Side-chain changes in a minibinder against a bacterial NadR/Ttd14 AAA domain protein

A tryptophan on a loop is the landmark of this site, with hydrophobic residues nearby and a run of acidic side chains further along the surface. The target is a bacterial NadR/Ttd14 AAA domain-containing protein, and the binder has 67 residues in three helices. Nothing here has been measured: the structures and all effects on binding are computed predictions.

Target sequence: MRNRIASRHVVISGCSGGGKSTLLVELRRRGFETVEEPGRRIVEEELRGDGRALPWIDLEVFARRAIKVAAADRARMRRTEGWVFFDRGLLDAAVALEHASGVPVSETLSGHDRFHRQVFLTPLWPEIYHRDSERQQDLREGAAEYHRLVLAFDRLGYEPVILPKLNTTARADFVLNTLA

Starting binder: MSVRAFLRRYLDLRDPLMRRYFDAVMEEAPRDLAGVRGAEERAEAMKRYGRIALAIYRRLRAEERRR

Folding the sequences together gives this model.
């Protein structure tokens, strides 16, 4: 069963600013392996260079780069036993590539092993964003991204599981209980 | 997604340089994406603002190297 180890690879995705990072820190504190999203590494590298792969300059190039980084991150975890939690990753990058370029998510993911069937999503959390009109625009665009992710994960045969708006300890409990 | 939203998502704000960079973008970057409705027009505005954001980073990095 080539998917047995990969089925313990769990994606945590959803809206930016929805508490995803603190959830991943808590899961790591509880002894689980976690994998940081590729985007931070890409952005930091590109800021020191010519910036061609910065997501605000060329989202398609950024997404293709994120796919490569996410695949490498996953390969490093192939021998890890137990749950491995990915802060976004390959699935999210494929959705971003489809949005930027029209390349179907299924095509991008061809040849990659499946993740765990349940994908956890941080919900829209407007109370974190509301300061001015620019933040309202960001919230609307974040909602659009969220909906694209939910639809894509469902079409790929994953079960989107929306995280409750609870504190970090309770969210980690929810994730682990759902997986049990 | 705006340039500011991308920076908020991807910068490690615990890093003092990245915090300075984020703050500089918040202060200096244009706030004129409100009202831009067309996808093409937003993409072009995003690219313009993105180049301004990159220029701010390069300035701050040059200042750091002179210290």
């Amino acid at each position: 069963m080539r998917n047995r180890i990969a089925s313990r690879h769990v994606v945590i995705s959803g809206c930016s600013g929805g508490g995803k990072s603190t959830l991943l820190v808590e899961l790591r504190r509880r002894g689980f392996e976690t994998v940081e999203e590729p985007g931070r590494r890409i952005v930091e590298e590109e800021l020191r260079g010519d910036g061609r792969a910065l997501p605000w300059i060329d989202l398609e190039v950024f997404a293709r780069r994120a796919i490569k980084v996410a695949a490498a991150d996953r390969a490093r975890m192939r021998r890890t036993e137990g749950w491995v939690f990915f802060d976004r990753g390959l699935l999210d990058a494929a959705v971003a590539l489809e949005h930027a370029s029209g390349v179907p998510v299924s095509e991008t993911l061809s040849g990659h092993d499946r993740f765990h069937r349940q994908v956890f999503l941080t919900p829209l959390w407007p109370e974190i964003y509301h300061r001015d009109s620019e933040r309202q625009q960001d919230l609307r665009e974040g909602a659009a991204e969220y909906h694209r992710l939910v639809l894509a994960f469902d079409r790929l045969g994953y079960e989107p599981v929306i995280l409750p708006k609870l504190n970090t300890t309770a969210r980690a409990d929810f994730v682990l209980n759902t997986l049990a | 997604m705006s340039v500011r939203a991308f920076l908020r998502r991807y910068l490690d704000l615990r890093d003092p340089l990245m915090r300075r960079y984020f703050d500089a973008v918040m202060e200096e970057a244009p706030r004129d994406l409100a009202g831009v409705r067309g996808a093409e027009e937003r993409a072009e505005a995003m690219k313009r603002y993105g180049r301004i954001a990159l220029a701010i980073y390069r300035r701050l990095r040059a200042e750091e190297r002179r210290r």

At the outset, binder helix 1 meets both the target's W56 loop and its acidic residues E134, D138 and E145, while helices 2 and 3 reach target L47. Each mutant is built on, and compared with, the best design so far, which I call the template.

1. After A5F, the binder is predicted to gain affinity over the starting design. The alanine in helix 1 rests against target D138, whereas the phenylalanine reaches target E141 and E145. Glutamates have nonpolar stems, and covering them with a ring is a plausible source of the gain. Binder R4 also picks up a salt bridge to target D138. A5F goes into the template.

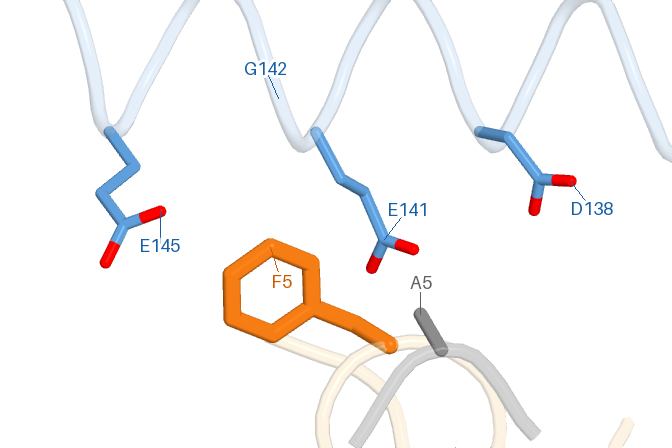
A5F beside target D138, E141, G142 and E145, with the old side chain in gray, the new one in orange and target residues in blue. The close-ups each come from a single predicted structure, whose polar contacts are dashed; the text counts only contacts that most of the models share.

2. If the binder takes on Y10N, its engagement with the target is expected to be severely impaired. From the end of helix 1, the tyrosine lies against target E37, G39, V43, P55 and F62. Asparagine keeps only V43, and is probably too short and polar to fill this largely nonpolar pocket. The template keeps Y10.

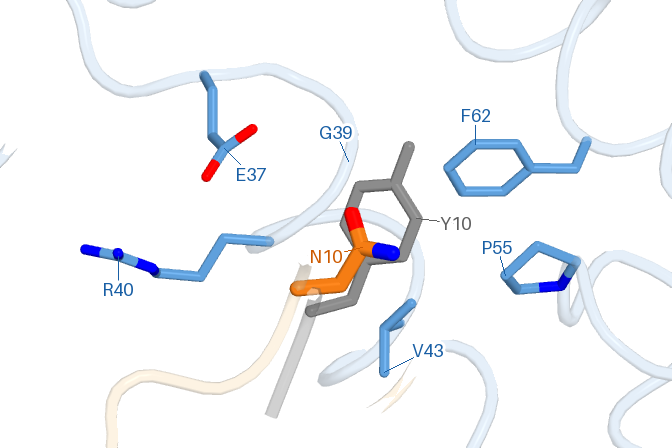
Y10N among target E37, G39, R40, V43, P55 and F62.

3. For the M26Q mutant, predicted binding improves. The methionine in helix 2 has no lasting contact with the target, and the glutamine only grazes target E134. A polar amide may suit that acidic edge better, but the contacts do not really explain the gain. M26Q is carried forward with A5F.

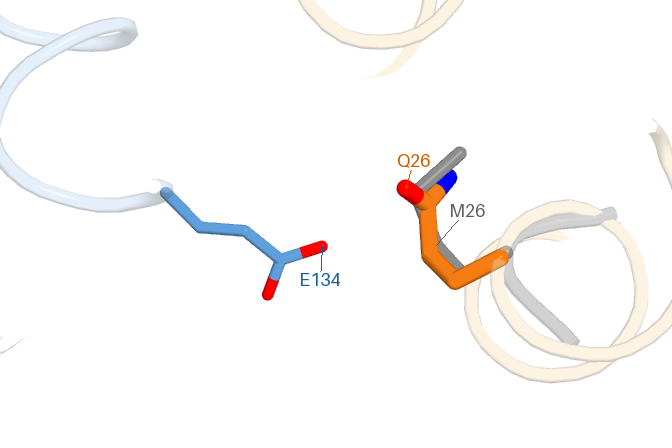
M26Q shown with target E134.

4. Under L54R, the modelled interface becomes much weaker. The binder's leucine, in helix 3, nestles against target L47 and the target's own L54. Arginine instead lies along target D50 and G51 and hydrogen bonds to the backbone of G49 and D50, while binder M18 loses target L47. The new polar bonds apparently cannot pay for breaking up a hydrophobic cluster, and the leucine stays.

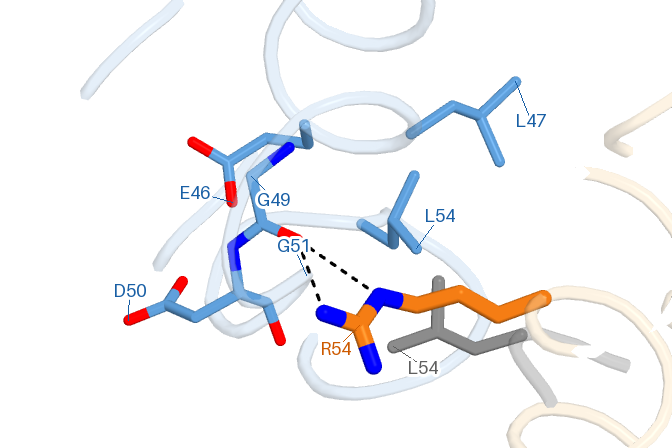
Binder L54R with target E46, L47, G49, D50, G51 and L54.

5. Compared with the template, the Y10K mutant ranks far lower for predicted binding. Lysine still touches target G39 and V43 and forms a salt bridge with E37, but it gives up P55 and F62 and brings a positive charge near target R88. Binder R9 also loses its own bridge to target E37. As with asparagine, the missing ring is the likely problem, and the change is dropped.

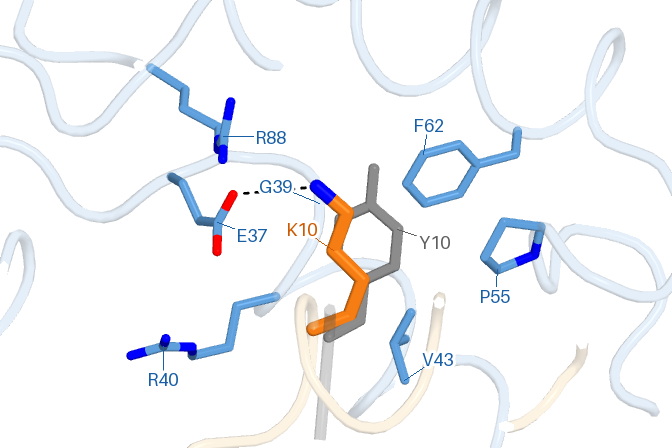
Y10K surrounded by target E37, G39, R40, V43, P55, F62 and R88.

6. After L7Y and A53L together, the binder is predicted to suffer a large loss in affinity. Position 7 in helix 1 contacts target W56 with either side chain, while position 53 in helix 3 loses its faint touch on that tryptophan. Binder K47 gains a salt bridge to target D58, but binder F5 and R9 let go of target E145 and E37, respectively. The extra bulk may unseat helix 1, though neither change can be blamed alone. Both are discarded.

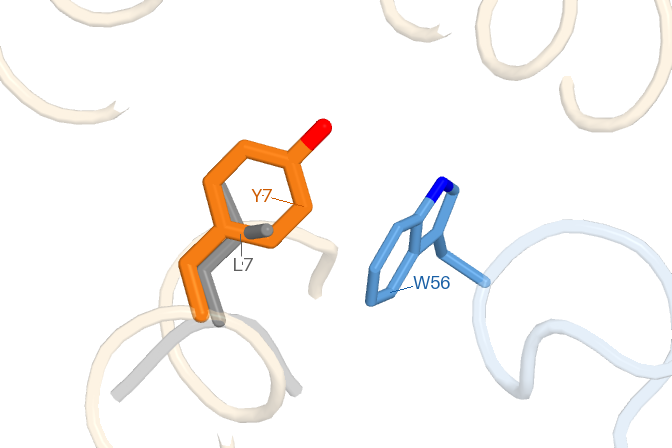
L7Y next to target W56.

7. If the binder takes on R9F and Y10F, its engagement is expected to be impaired. At position 9 in helix 1, salt bridges to target E37 and E145 give way to a ring lying against S16, R88 and E145. Binder F10 keeps the tyrosine's pocket contacts and makes a backbone hydrogen bond to target R40. The cost could come from a nonpolar ring among charges, from the missing hydroxyl, or from both. The template is unchanged.

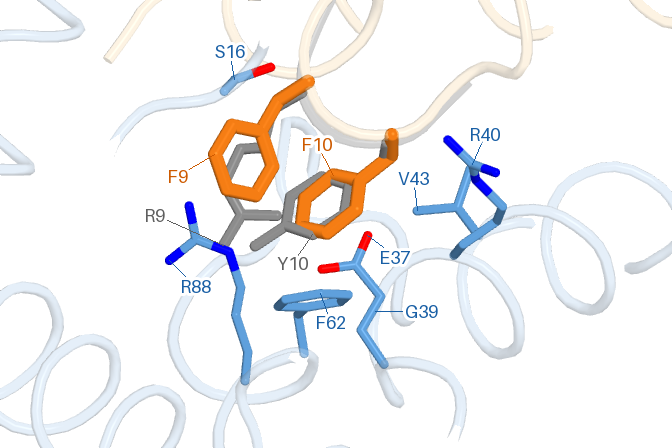
R9F and Y10F with target S16, E37, G39, R40, V43, F62 and R88.

8. For the R9Q mutant, predicted binding stays about the same. Arginine bridges to target E37 and E145 but sits close to the like charge of target R88. Neutral glutamine hydrogen bonds to both R88 and E145, so relief from repulsion may offset the lost attraction. The position seems not to need a charge, although the template retains R9.

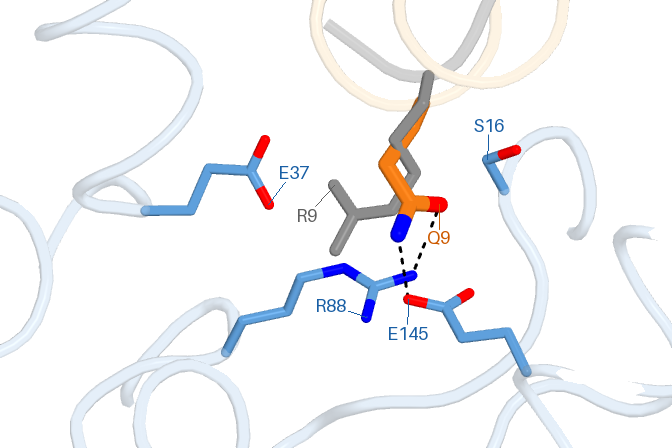
R9Q near target S16, E37, R88 and E145.

9. Under M1P, the modelled interface becomes neither clearly stronger nor weaker. The binder's N-terminal methionine brushes target L59, H99, E141 and R148, and proline settles against H99. Exchanging light contacts for a firmer, local one looks like an even trade at the end of a chain. M1 remains.

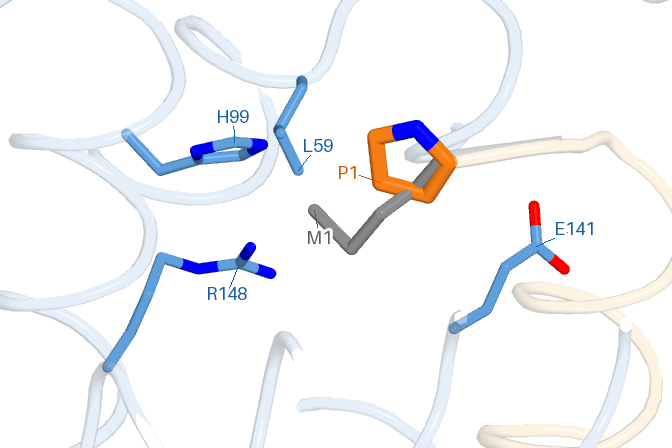
M1P with target L59, H99, E141 and R148.

10. Set against the template, the R4A mutant ranks lower for predicted binding. This helix 1 arginine lies along target E134 and D138 and forms salt bridges with both, whereas alanine scarcely reaches D138. Those interactions appear to be worth more than any repulsion from nearby target R135, and R4 is kept.

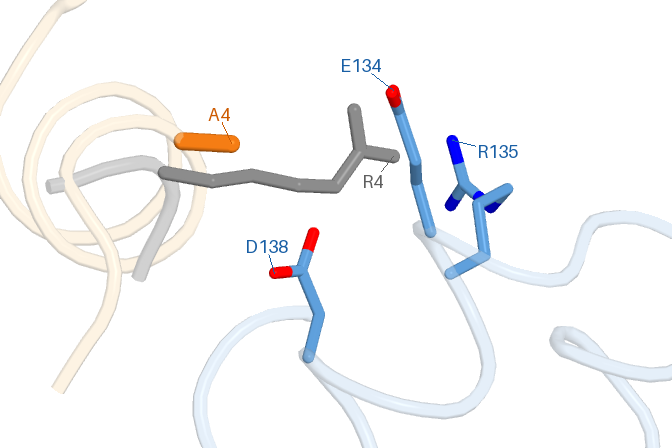
R4A facing target E134, R135 and D138.

11. After F6A and L54Q, the binder is predicted to show a steep drop in affinity. In helix 1, the phenylalanine covers target P55, W56 and L59, and alanine holds only W56. In helix 3, glutamine leaves target L47 and L54 for the G49 to G51 stretch, much as arginine does. Hydrophobic contact shrinks at both positions, which likely explains the result, but their shares cannot be separated. Neither change is kept.

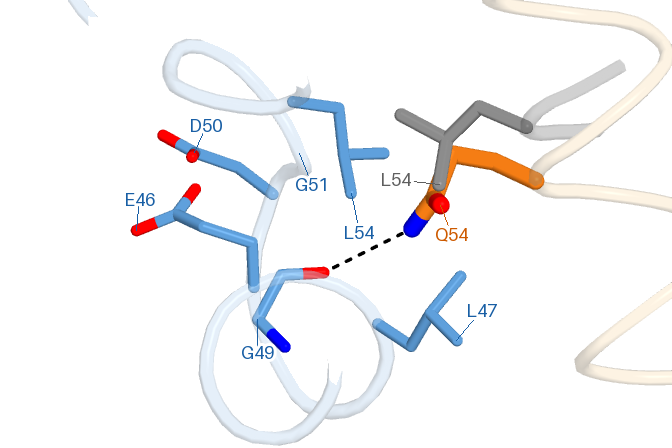
Binder L54Q with target E46, L47, G49, D50, G51 and L54.

12. If the binder takes on F6L and Y49L, its engagement is expected to be enhanced. Leucine at position 6 keeps target P55 and W56 and gives up L59, while position 49 in helix 3 has no persistent target contact before or after. Binder F5, L11 and L54 gain contacts with target G142, W56 and I57, respectively, although others go, including binder G50's backbone hydrogen bond to W56. Smaller side chains may let the helices settle more comfortably, but neither change is isolated. Both join the template.

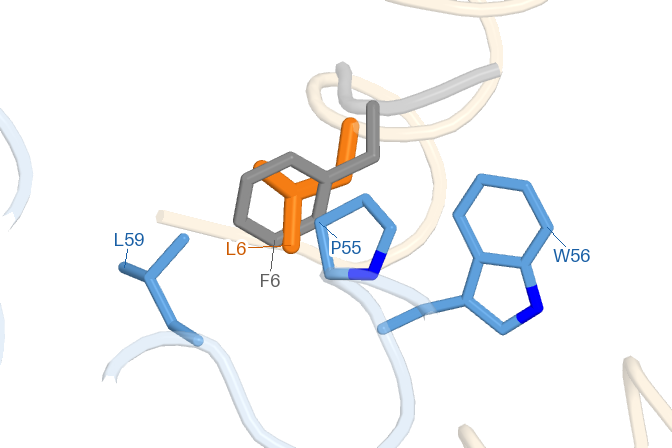
F6L beside target P55, W56 and L59.

13. For the R58K mutant, computed binding is essentially unchanged. The helix 3 arginine hydrogen bonds to the backbone of target D50, and lysine finds the backbone of target L47 and G49 instead. Either long, flexible donor seems able to serve this edge of the site. The template keeps R58.

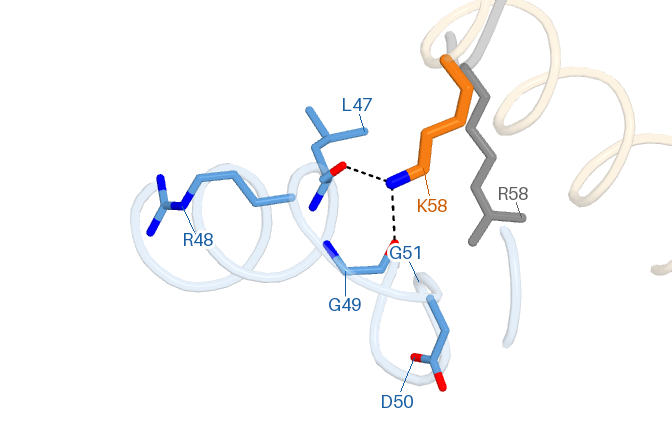
R58K along target L47, R48, G49, D50 and G51.

14. Under L6Y and R51Y, the modelled interface becomes weaker. Tyrosine at position 6 regains target L59, and the tyrosine in helix 3 leans on target I57, which the arginine only skims. Other contacts also appear, but binder M1, L11 and L54 lose target H99, W56 and L54, respectively. A ring at position 6 may undo the fit reached with leucine, though R51Y could equally be responsible. Neither is adopted.

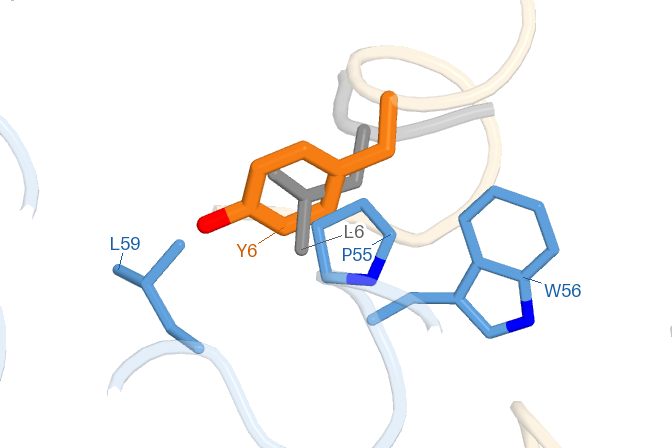
L6Y beside target P55, W56 and L59.

15. Relative to the template, the mutant with F5Y and R9W ranks lower for predicted binding. The tyrosine covers target E141, G142 and E145 just as phenylalanine does. The tryptophan spreads over target G14, C15, R88, E145 and L149 but forfeits the arginine's salt bridges, and binder R4 loses its bridge to target E134. A large ring may satisfy this charged patch less well than arginine or glutamine, although the new hydroxyl at position 5 could also matter. Both changes are left out.

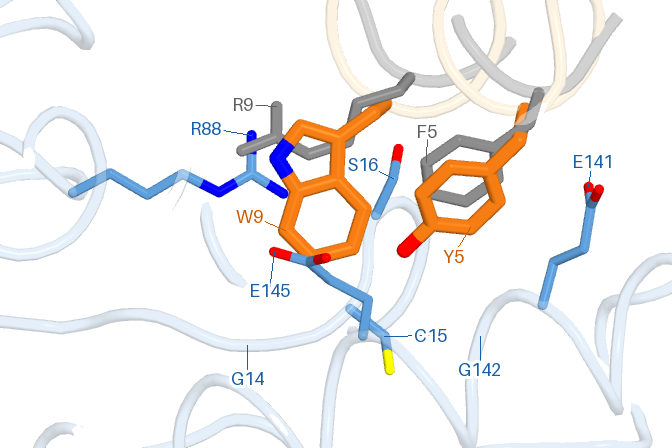
F5Y and R9W with target G14, C15, S16, R88, E141, G142 and E145.

16. After R9D and G50W, the binder is predicted to lose a great deal of affinity. Aspartate hydrogen bonds to target S16, but it replaces the salt bridges with a negative charge near target E37. In helix 3, the glycine lightly touches target W56 and I57, whereas tryptophan presses against L47, L54 and W56 of the target. The whole binder shifts, and its S2 loses hydrogen bonding to target E141. Repulsion and crowding are both plausible causes, and the template takes neither change.

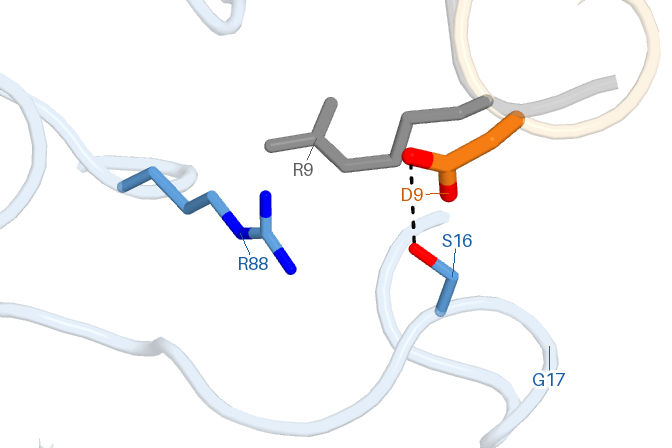
R9D near target S16, G17 and R88, with the old binder laid onto the new pose.

17. If the binder takes on V3S, its engagement is expected to be impaired. Valine at the start of helix 1 sits against target W56, and serine hardly makes contact. Losing nonpolar cover on the indole ring probably accounts for the decline, despite a new salt bridge between binder K47 and target D58. V3 stays.

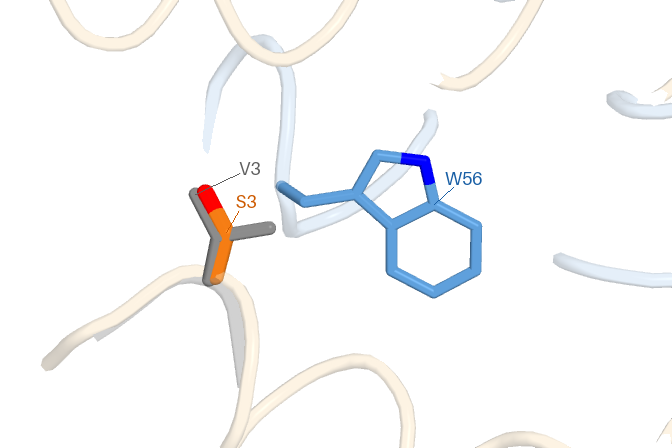
V3S next to target W56.

18. For the R8Y mutant, predicted binding holds roughly level. The helix 1 arginine forms a salt bridge with target D138, while tyrosine makes only glancing contact with target S16, G17, Y129 and R135. That bridge seems dispensable, perhaps because binder R4 also pairs with D138. The template retains R8.

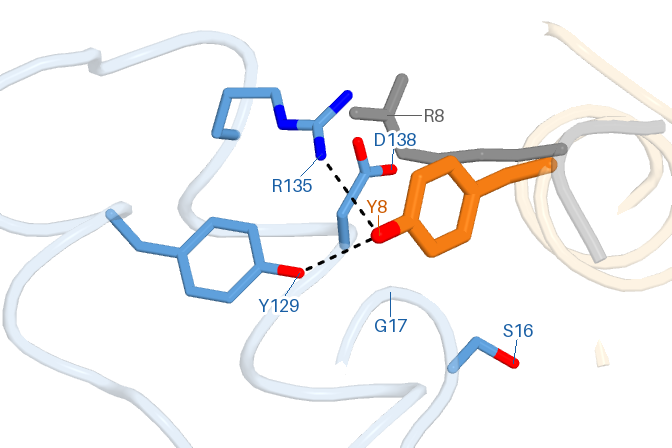
R8Y with target S16, G17, Y129, R135 and D138.

The best design overall carries A5F, F6L, M26Q and Y49L. It ranks far above the starting binder for predicted binding, and its interface is modelled with confidence.

Final binder: MSVRFLLRRYLDLRDPLMRRYFDAVQEEAPRDLAGVRGAEERAEAMKRLGRIALAIYRRLRAEERRR

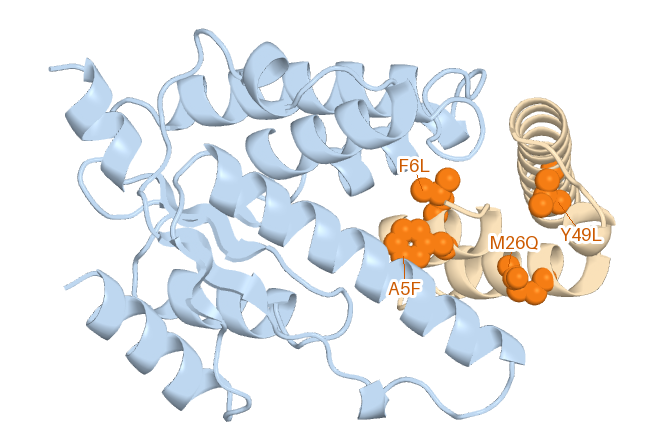
The whole final complex, with the target in pale blue, the binder in pale orange and the side chains that differ from the start as orange spheres.

So what does this target want? The predictions favor a hydrophobic center, with an aromatic ring at binder position 10 in the pocket formed by target G39, V43, P55 and F62, and a leucine at binder position 54 against the nonpolar patch around target L54. Replacing either one alone with the polar or charged residues tried carries a large predicted cost. Around target W56, the best design uses the aliphatic side chains V3, L6, L7 and L11. Only V3 is tested on its own, and the benefit of L6 cannot be separated from that of L49.

On the acidic side, the predictions favor phenylalanine at binder position 5 across target E141, G142 and E145, and arginine at position 4 paired with target E134 and D138. Binder position 9 does best with a long polar side chain, either arginine or glutamine, and glutamine is preferred to methionine at position 26 for unclear reasons. Binder positions 1, 8 and 58 each tolerate the alternative tried.

The predictions argue against trimming binder V3, R4 or Y10, and against trading binder L54's hydrophobic contacts for hydrogen bonds to the target backbone. Aromatic or acidic residues at binder position 9, and added bulk at positions 6, 7, 50, 51 and 53 near the target's W56 loop, also look best avoided, although that evidence comes entirely from paired changes.